# Substitutions in a minibinder against a DUF7793 protein

The target is a DUF7793 domain-containing protein from Bacteroidota.

Target sequence: MQTEEIKKIETDLFITSINKSGIGQMHFKDNITVDVEEQMEHLNVLKKITDNKPTPFVVTAGEGVTITKEARDNALVIEPLSPICATAVVVQNLAYRIIAEFYIKVQKPKQPYKVFTDKEKAFEWCKQFVKQTA

Starting binder sequence: GKFDFEDDEEAYAKLYDLLEALAILVENADEKDKKEINEKLKKVAEILKKGGLKEMFKKLKEIFLEYEDLFPSPAEREVFKKRMSLLN

The predicted pose of the binder on its target:
């Protein structure tokens, strides 16, 4: 049931959605560079689509995605402002998997953060972080 | 396993940039080169598990220099090479 989508916002760099189970997905489009301005714009999209409620996210990316040093540094600053409460990254490219493991080991994100090669397993992992709001 | 100086965000940024460059090399490699690069990257993953960040950077730099001709733009290739030299 994770495939039944109820909200979707597409911008130049990202496709962001929420499914009926309350799990978010964000997709980084092909051949983009994410700088601080794009990152801050996406933070506003995240707040809007989640209604500022803590929400776990599955993250996917196309090819040729780069993130500037400034945006990577700023990600740590904006983490407490974000509605993302857990991150499941789905990557096939071994270099990107090493990036994710390096991030976990040295940057030590405060929210749960885990790497997957199977998108369905990423969604299953995220289910534990969906908070009951009623 | 840290670099020569602690809390150097610049050094971490350069490691991210180098890994992104290697991802580009893999994306542009034929199946033979892709297999070779991935075998070397598996060793890098093991170094990372042990916390050897300086050894990790050295190995990643060796891989990049071995396969740099796969990089689609000579100008972009030189930018990444310059970034890597700042950690020598």
């Amino acid at each position: 049931m994770q495939t039944e989508e109820i909200k979707k916002i597409e911008t130049d760099l990202f496709i962001t959605s929420i499914n009926k189970s309350g799990i978010g997905q964000m997709h980084f489009k092909d051949n983009i560079t994410v700088d601080v301005e794009e990152q801050m714009e996406h933070l506003n999209v995240l707040k809007k689509i989640t209604d500022n409620k803590p929400t776990p996210f599955v993250v996917t990316a196309g090819e040729g995605v780069t993130i500037t040093k400034e945006a990577r540094d700023n990600a740590l600053v904006i983490e407490p402002l974000s509605p993302i409460c857990a991150t499941a990254v789905v990557v096939q490219n071994l270099a990107y998997r090493i990036i994710a493991e390096f991030y976990i080991k040295v940057q030590k994100p405060k929210q749960p953060y885990k790497v997957f090669t199977d998108k369905e397993k990423a969604f299953e992992w995220c289910k534990q972080f969906v908070k009951q709001t009623a | 396993g840290k670099f020569d100086f602690e809390d150097d965000e610049e050094a971490y940024a350069k490691l991210y940039d180098l890994l992104e460059a290697l991802a580009i090399l893999v994306e542009n490699a034929d199946e033979k080169d892709k297999k070779e690069i991935n075998e070397k990257l598996k060793k890098v993953a093991e170094i990372l598990k042990k916390g050897g960040l300086k050894e990790m950077f050295k190995k990643l730099k060796e891989i990049f220099l071995e396969y740099e001709d796969l990089f689609p733009s000579p100008a972009e290739r030189e930018v990444f090479k310059k970034r890597m030299s700042l950690l020598n």

All structures and binding effects described here come from computation rather than measurement.

## Helix 1 and the hydrophobic patch

What happens when the binder changes from A to M at position 23?

Result: The predicted effect is strongly negative. A23, in helix 1, sits against target Y96, whereas the mutant has no reliable binding pose. Methionine may be too long for this spot.

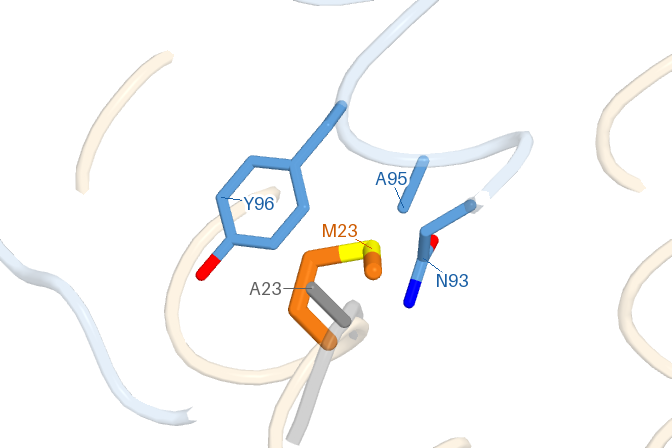
A to M at position 23, overlaid on the earlier pose near target N93, A95 and Y96, with the old side chain gray, the new one orange and target residues blue. Dashes in these pictures mark polar contacts in a single prediction; a bond that most other predictions lack is treated as absent in the text.

How does the binder fare with L to V at position 48, L to F at position 53 and M to Y at position 56?

Result: This mutant is predicted to weaken binding greatly. In the baseline, still the starting design, L48 in helix 2 lies against target E101, F102 and K105. From helix 3, L53 meets target F102 and M56 grazes it. Reshaping all three may spoil the fit around that ring, but no dependable pose emerges to show how.

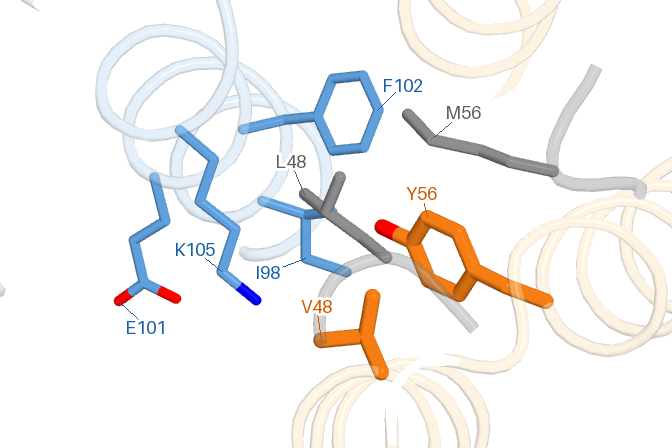
L to V at position 48 and M to Y at position 56, with target I98, E101, F102 and K105.

What about E to Y at position 9 with E to L at position 20?

Result: The calculation disfavors the pair, and the pose becomes uncertain. Binder E9 has no stable contact, but E20 touches target T66, hydrogen-bonds to the I67 backbone and forms a salt bridge with R72. Leucine's side chain can make neither polar bond, a plausible cost.

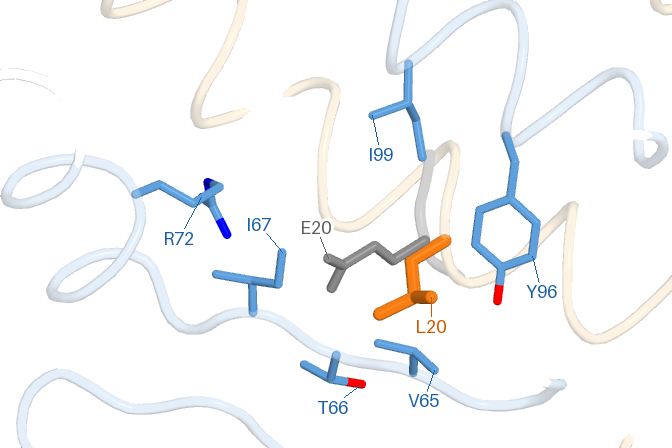
E to L at position 20, with target T66, I67 and R72.

What does L to S at position 41 do?

Result: It is predicted to diminish binding. L41, in helix 2, covers target L94, A95 and I98, while serine reaches only L94. Binder L22 picks up A95, but binder K49 loses its backbone hydrogen bond to target K105. A small polar residue probably leaves this hydrophobic patch poorly covered.

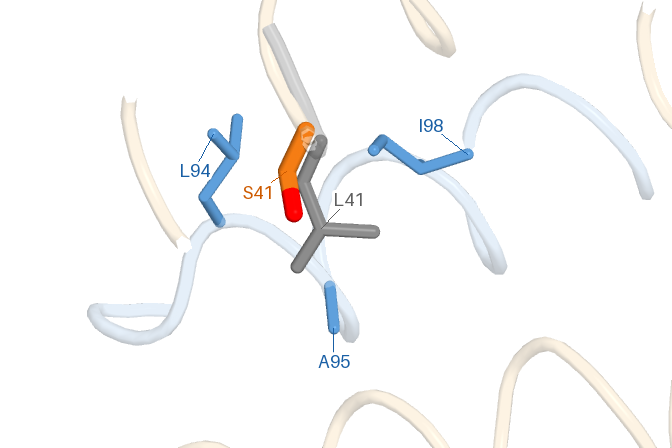
L to S at position 41, with target L94, A95 and I98.

How do E to Q at position 27, L to Y at position 48 and L to V at position 53 act together?

Result: Predicted binding weakens sharply, and the mutant cannot be placed reliably. In the baseline, binder E27 touches target E63 and both leucines meet target F102. Changing their size may upset the packing, though no single substitution can be blamed.

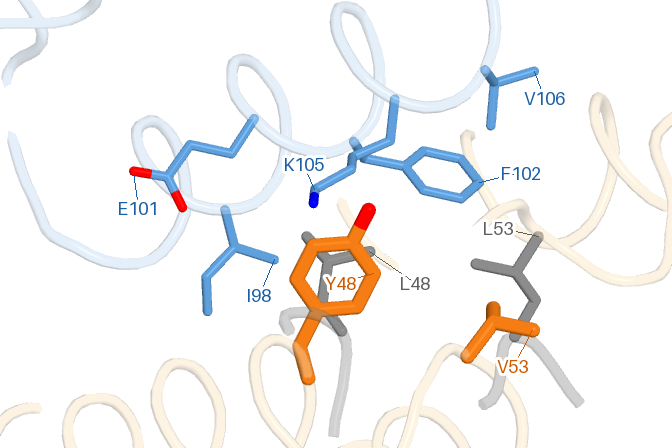
L to Y at position 48 and L to V at position 53, with target I98, F102 and K105.

## The middle of helix 1

What follows from A to Y at position 13, D to R at position 17 and L to Y at position 19?

Result: The combination is heavily disfavored by the calculation, with no trustworthy pose. Binder A13 sits against target K69, D17 forms a salt bridge with target R72, and L19 touches target I98 and I99. The new arginine may repel R72, and the tyrosines may crowd the interface.

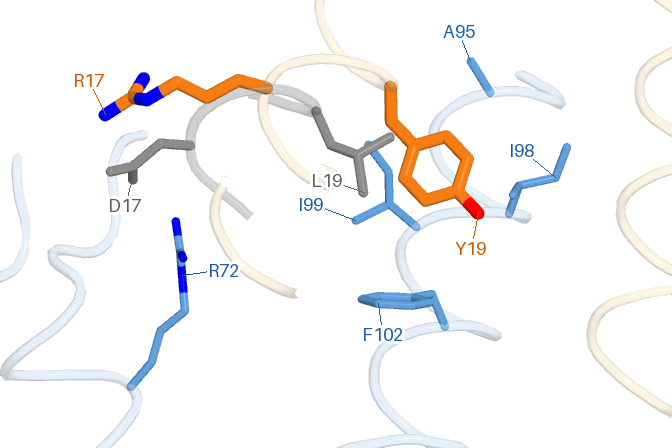
L to Y at position 19 and D to R at position 17, with target R72, I98 and I99.

What is the effect of Y to F at position 16, D to E at position 17 and M to K at position 56?

Result: A large negative effect is predicted, and the pose is unresolved. Binder Y16 lies against target R72, I99, F102 and Y103. Glutamate might misalign the salt bridge from position 17, or lysine might bring charge too near the hydrophobic patch.

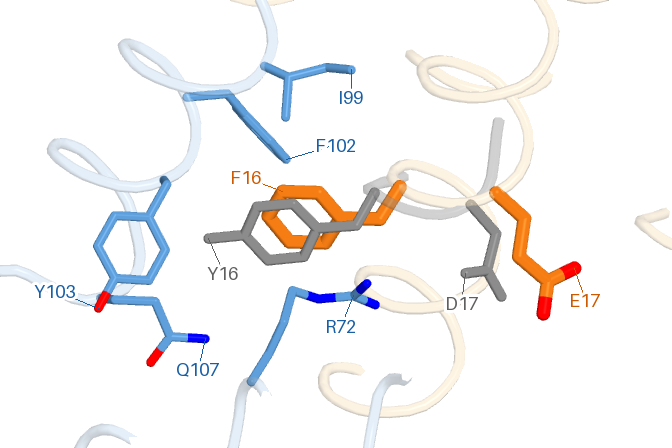
Y to F at position 16 and D to E at position 17, with target R72, I99, F102 and Y103.

What if Y to F at position 16 comes with Y to N at position 12 and L to I at position 15?

Result: This mutant is predicted to strengthen binding and becomes the baseline. All three binder positions keep touching target F102, and N12 and F16 also reach target V106. Broader coverage may explain the gain, though the credit cannot be divided. Evidently phenylalanine at position 16 is acceptable with these partners.

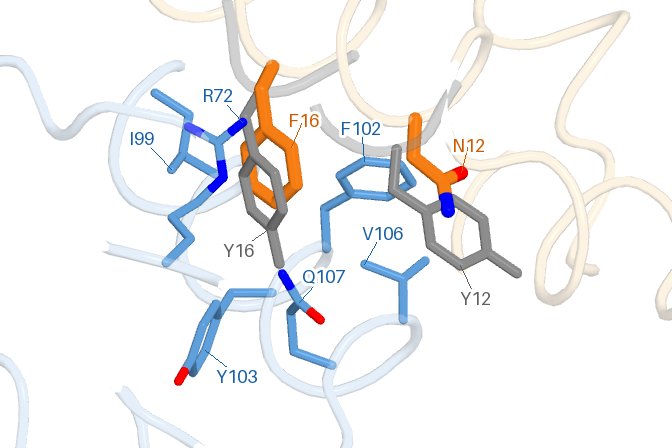
Y to F at position 16 and Y to N at position 12, with target R72, F102, Y103 and V106.

How does this baseline take L to M at position 19, E to D at position 20 and L to H at position 41?

Result: Binding is predicted to diminish greatly. Binder M19 adds target F102 to its contacts, and H41 keeps leucine's partners, but the shorter D20 loses target T66 and the hydrogen bond to the I67 backbone. That loss, or polar histidine on a hydrophobic patch, may outweigh a new hydrogen bond from binder E27 to target Y96.

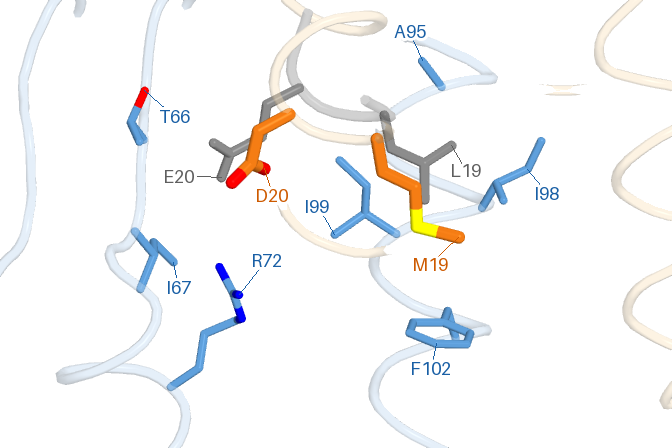
L to M at position 19 and E to D at position 20, with target T66, I67, I98 and F102.

## The rim and beyond

Does D to S at position 30 matter?

Result: The predicted effect is about neutral, so the baseline stays. Neither residue at this loop position holds a contact with the target. A backbone hydrogen bond appears between binder A23 and target N93, without evident benefit.

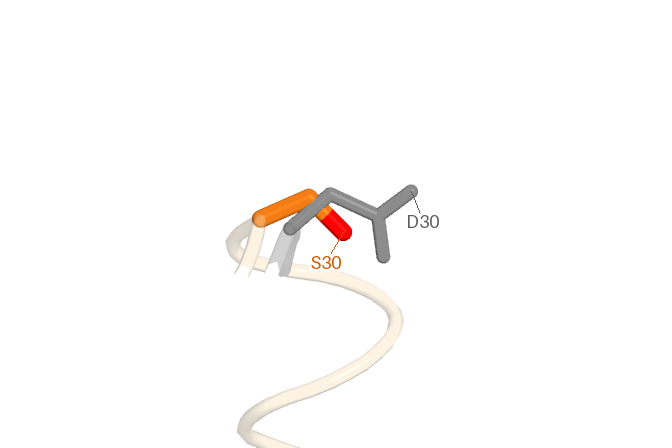
D to S at position 30, with no target residue close enough to draw.

And E to P at position 9?

Result: Predicted binding hardly changes, and proline is not adopted. In this baseline, binder E9 forms a salt bridge with target K69, which proline only brushes. The bridge seems dispensable, as exposed charge pairs often are.

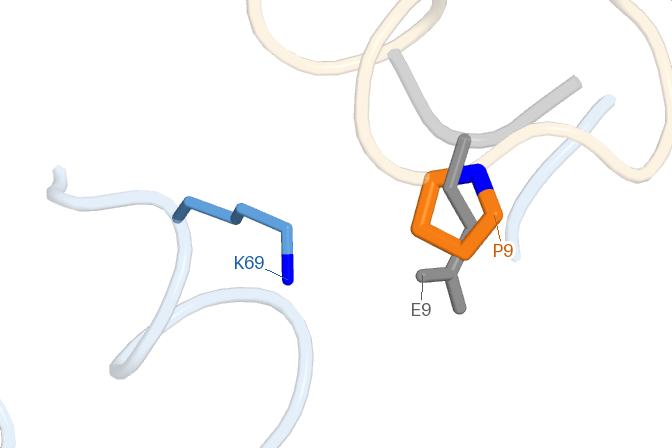
E to P at position 9, with target K69.

What comes of K to A at position 61?

Result: The calculation favors this substitution, and it joins the baseline. Neither residue at this helix 3 position has a lasting target contact. Binder E9 now rests against target K69, but the contacts do not really explain the gain.

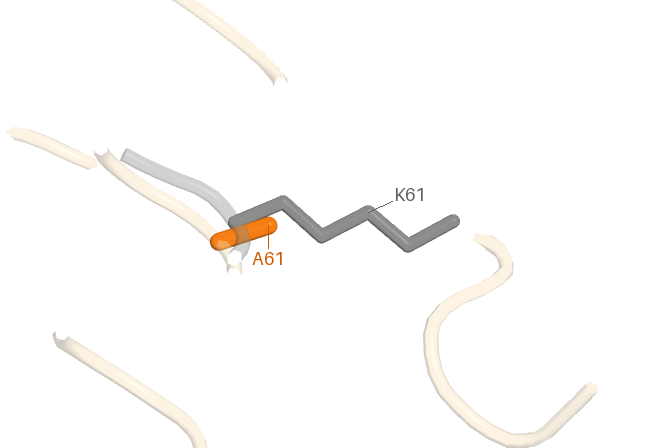
K to A at position 61, with no target residue close enough to draw.

## The core and the strand edge

How does F to M at position 16 fare alongside L to M at position 41?

Result: The pair is predicted to weaken binding severely. Binder M41 keeps leucine's contacts, but M16 retains only target F102 and Y103, giving up R72, I99 and V106. Binder E20 also loses its packing against target T66. A flexible chain probably fills this site less well than a broad ring.

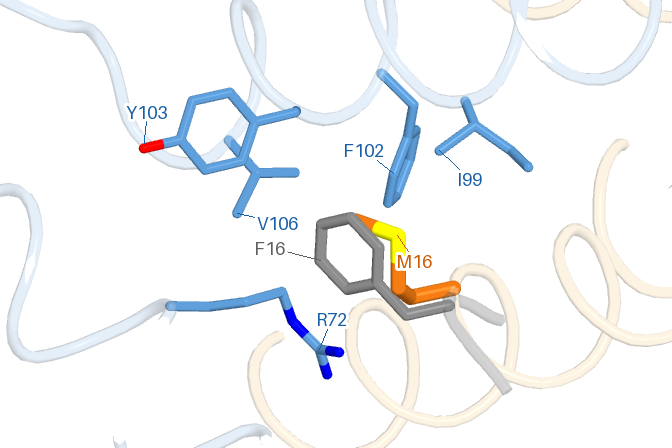
F to M at position 16, with target R72, I99, F102, Y103 and V106.

What happens with E to Q at position 20 and L to M at position 48?

Result: Together they are predicted to boost binding, and both enter the baseline. Binder Q20 preserves the contact with target T66 and the hydrogen bond to the I67 backbone, so reach may matter more than charge. Binder M48 keeps target E101 and F102 and trades K105 for I98, which binder V44 no longer touches. Either substitution could be responsible.

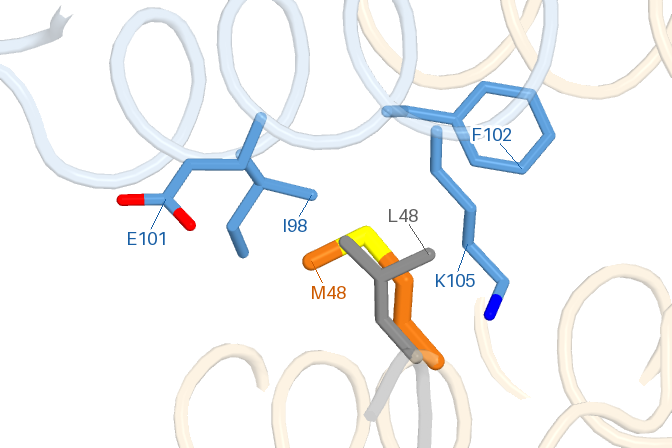
L to M at position 48, with target I98, E101, F102 and K105.

What about E to Y at position 27 with L to F at position 41?

Result: The predicted effect is negative. Binder F41 meets the same target residues as leucine. Binder Y27 avoids glutamate's like-charge approach to target E63, but loses hydrogen bonds to target Y96 and the G64 backbone. Those bonds may be worth more than the relief, or the ring at position 41 may fit poorly.

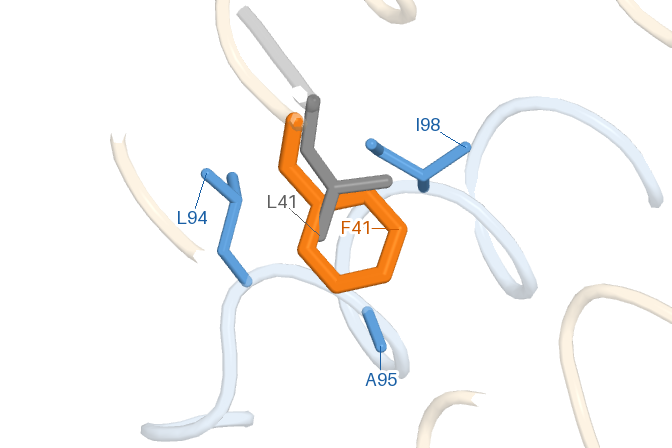
L to F at position 41, with target L94, A95 and I98.

What do F to Q at position 16 and Q to E at position 20 do together?

Result: The calculation strongly disfavors this mutant. Binder Q16 loses target I99, Y103 and V106. Binder E20 keeps its hydrogen bond to the target backbone and, like D17, gains a salt bridge with target R72, but leaves T66. Since earlier baselines carry E20, losing the ring is the likelier cause.

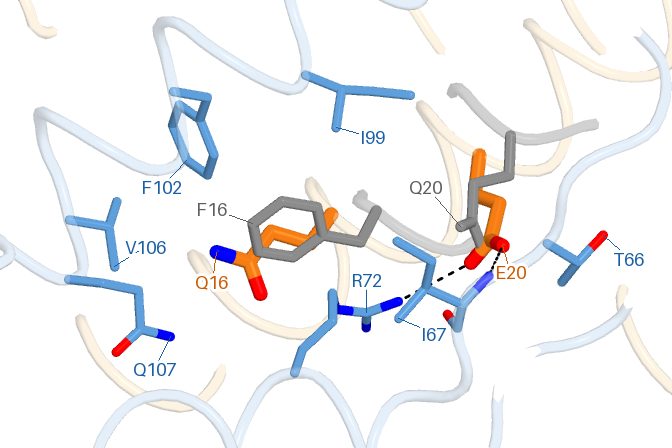
F to Q at position 16 and Q to E at position 20, with target I67, R72, I99, F102 and V106.

## What the target asks of a binder

The best design carries N12, I15, F16, Q20, M48 and A61. It has a confidently modelled interface and is predicted to bind far better than the starting design.

Final sequence: GKFDFEDDEEANAKIFDLLQALAILVENADEKDKKEINEKLKKVAEIMKKGGLKEMFKKLAEIFLEYEDLFPSPAEREVFKKRMSLLN

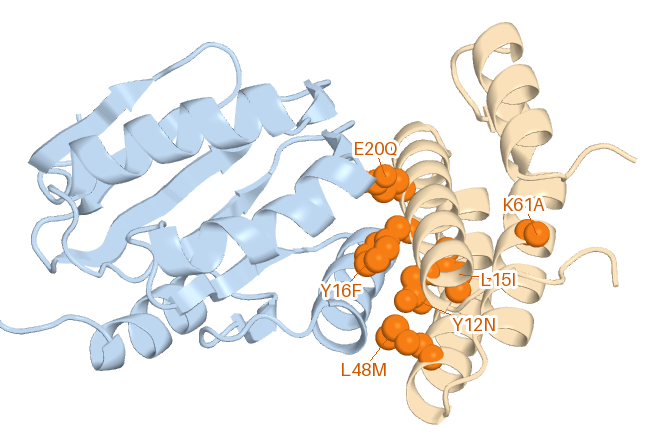
The final complex, with the target pale blue, the binder pale orange and the changed side chains as orange spheres.

The predictions favor hydrophobic coverage of the target helix bearing L94, I98, I99 and F102. That means an aromatic ring at binder position 16, aliphatic side chains at 15, 19, 41 and 53, methionine or leucine at 48, and a small residue at 23. At the edge, they favor glutamine or glutamate at binder position 20 to reach the target's I67 backbone, and glutamate at 27 to bond with target G64 and Y96.

They disfavor methionine at binder position 23 and serine at 41. On the less certain evidence of combined substitutions, they also argue against removing the ring at 16, shortening the side chain at 20, or reshaping 48 and 53 together.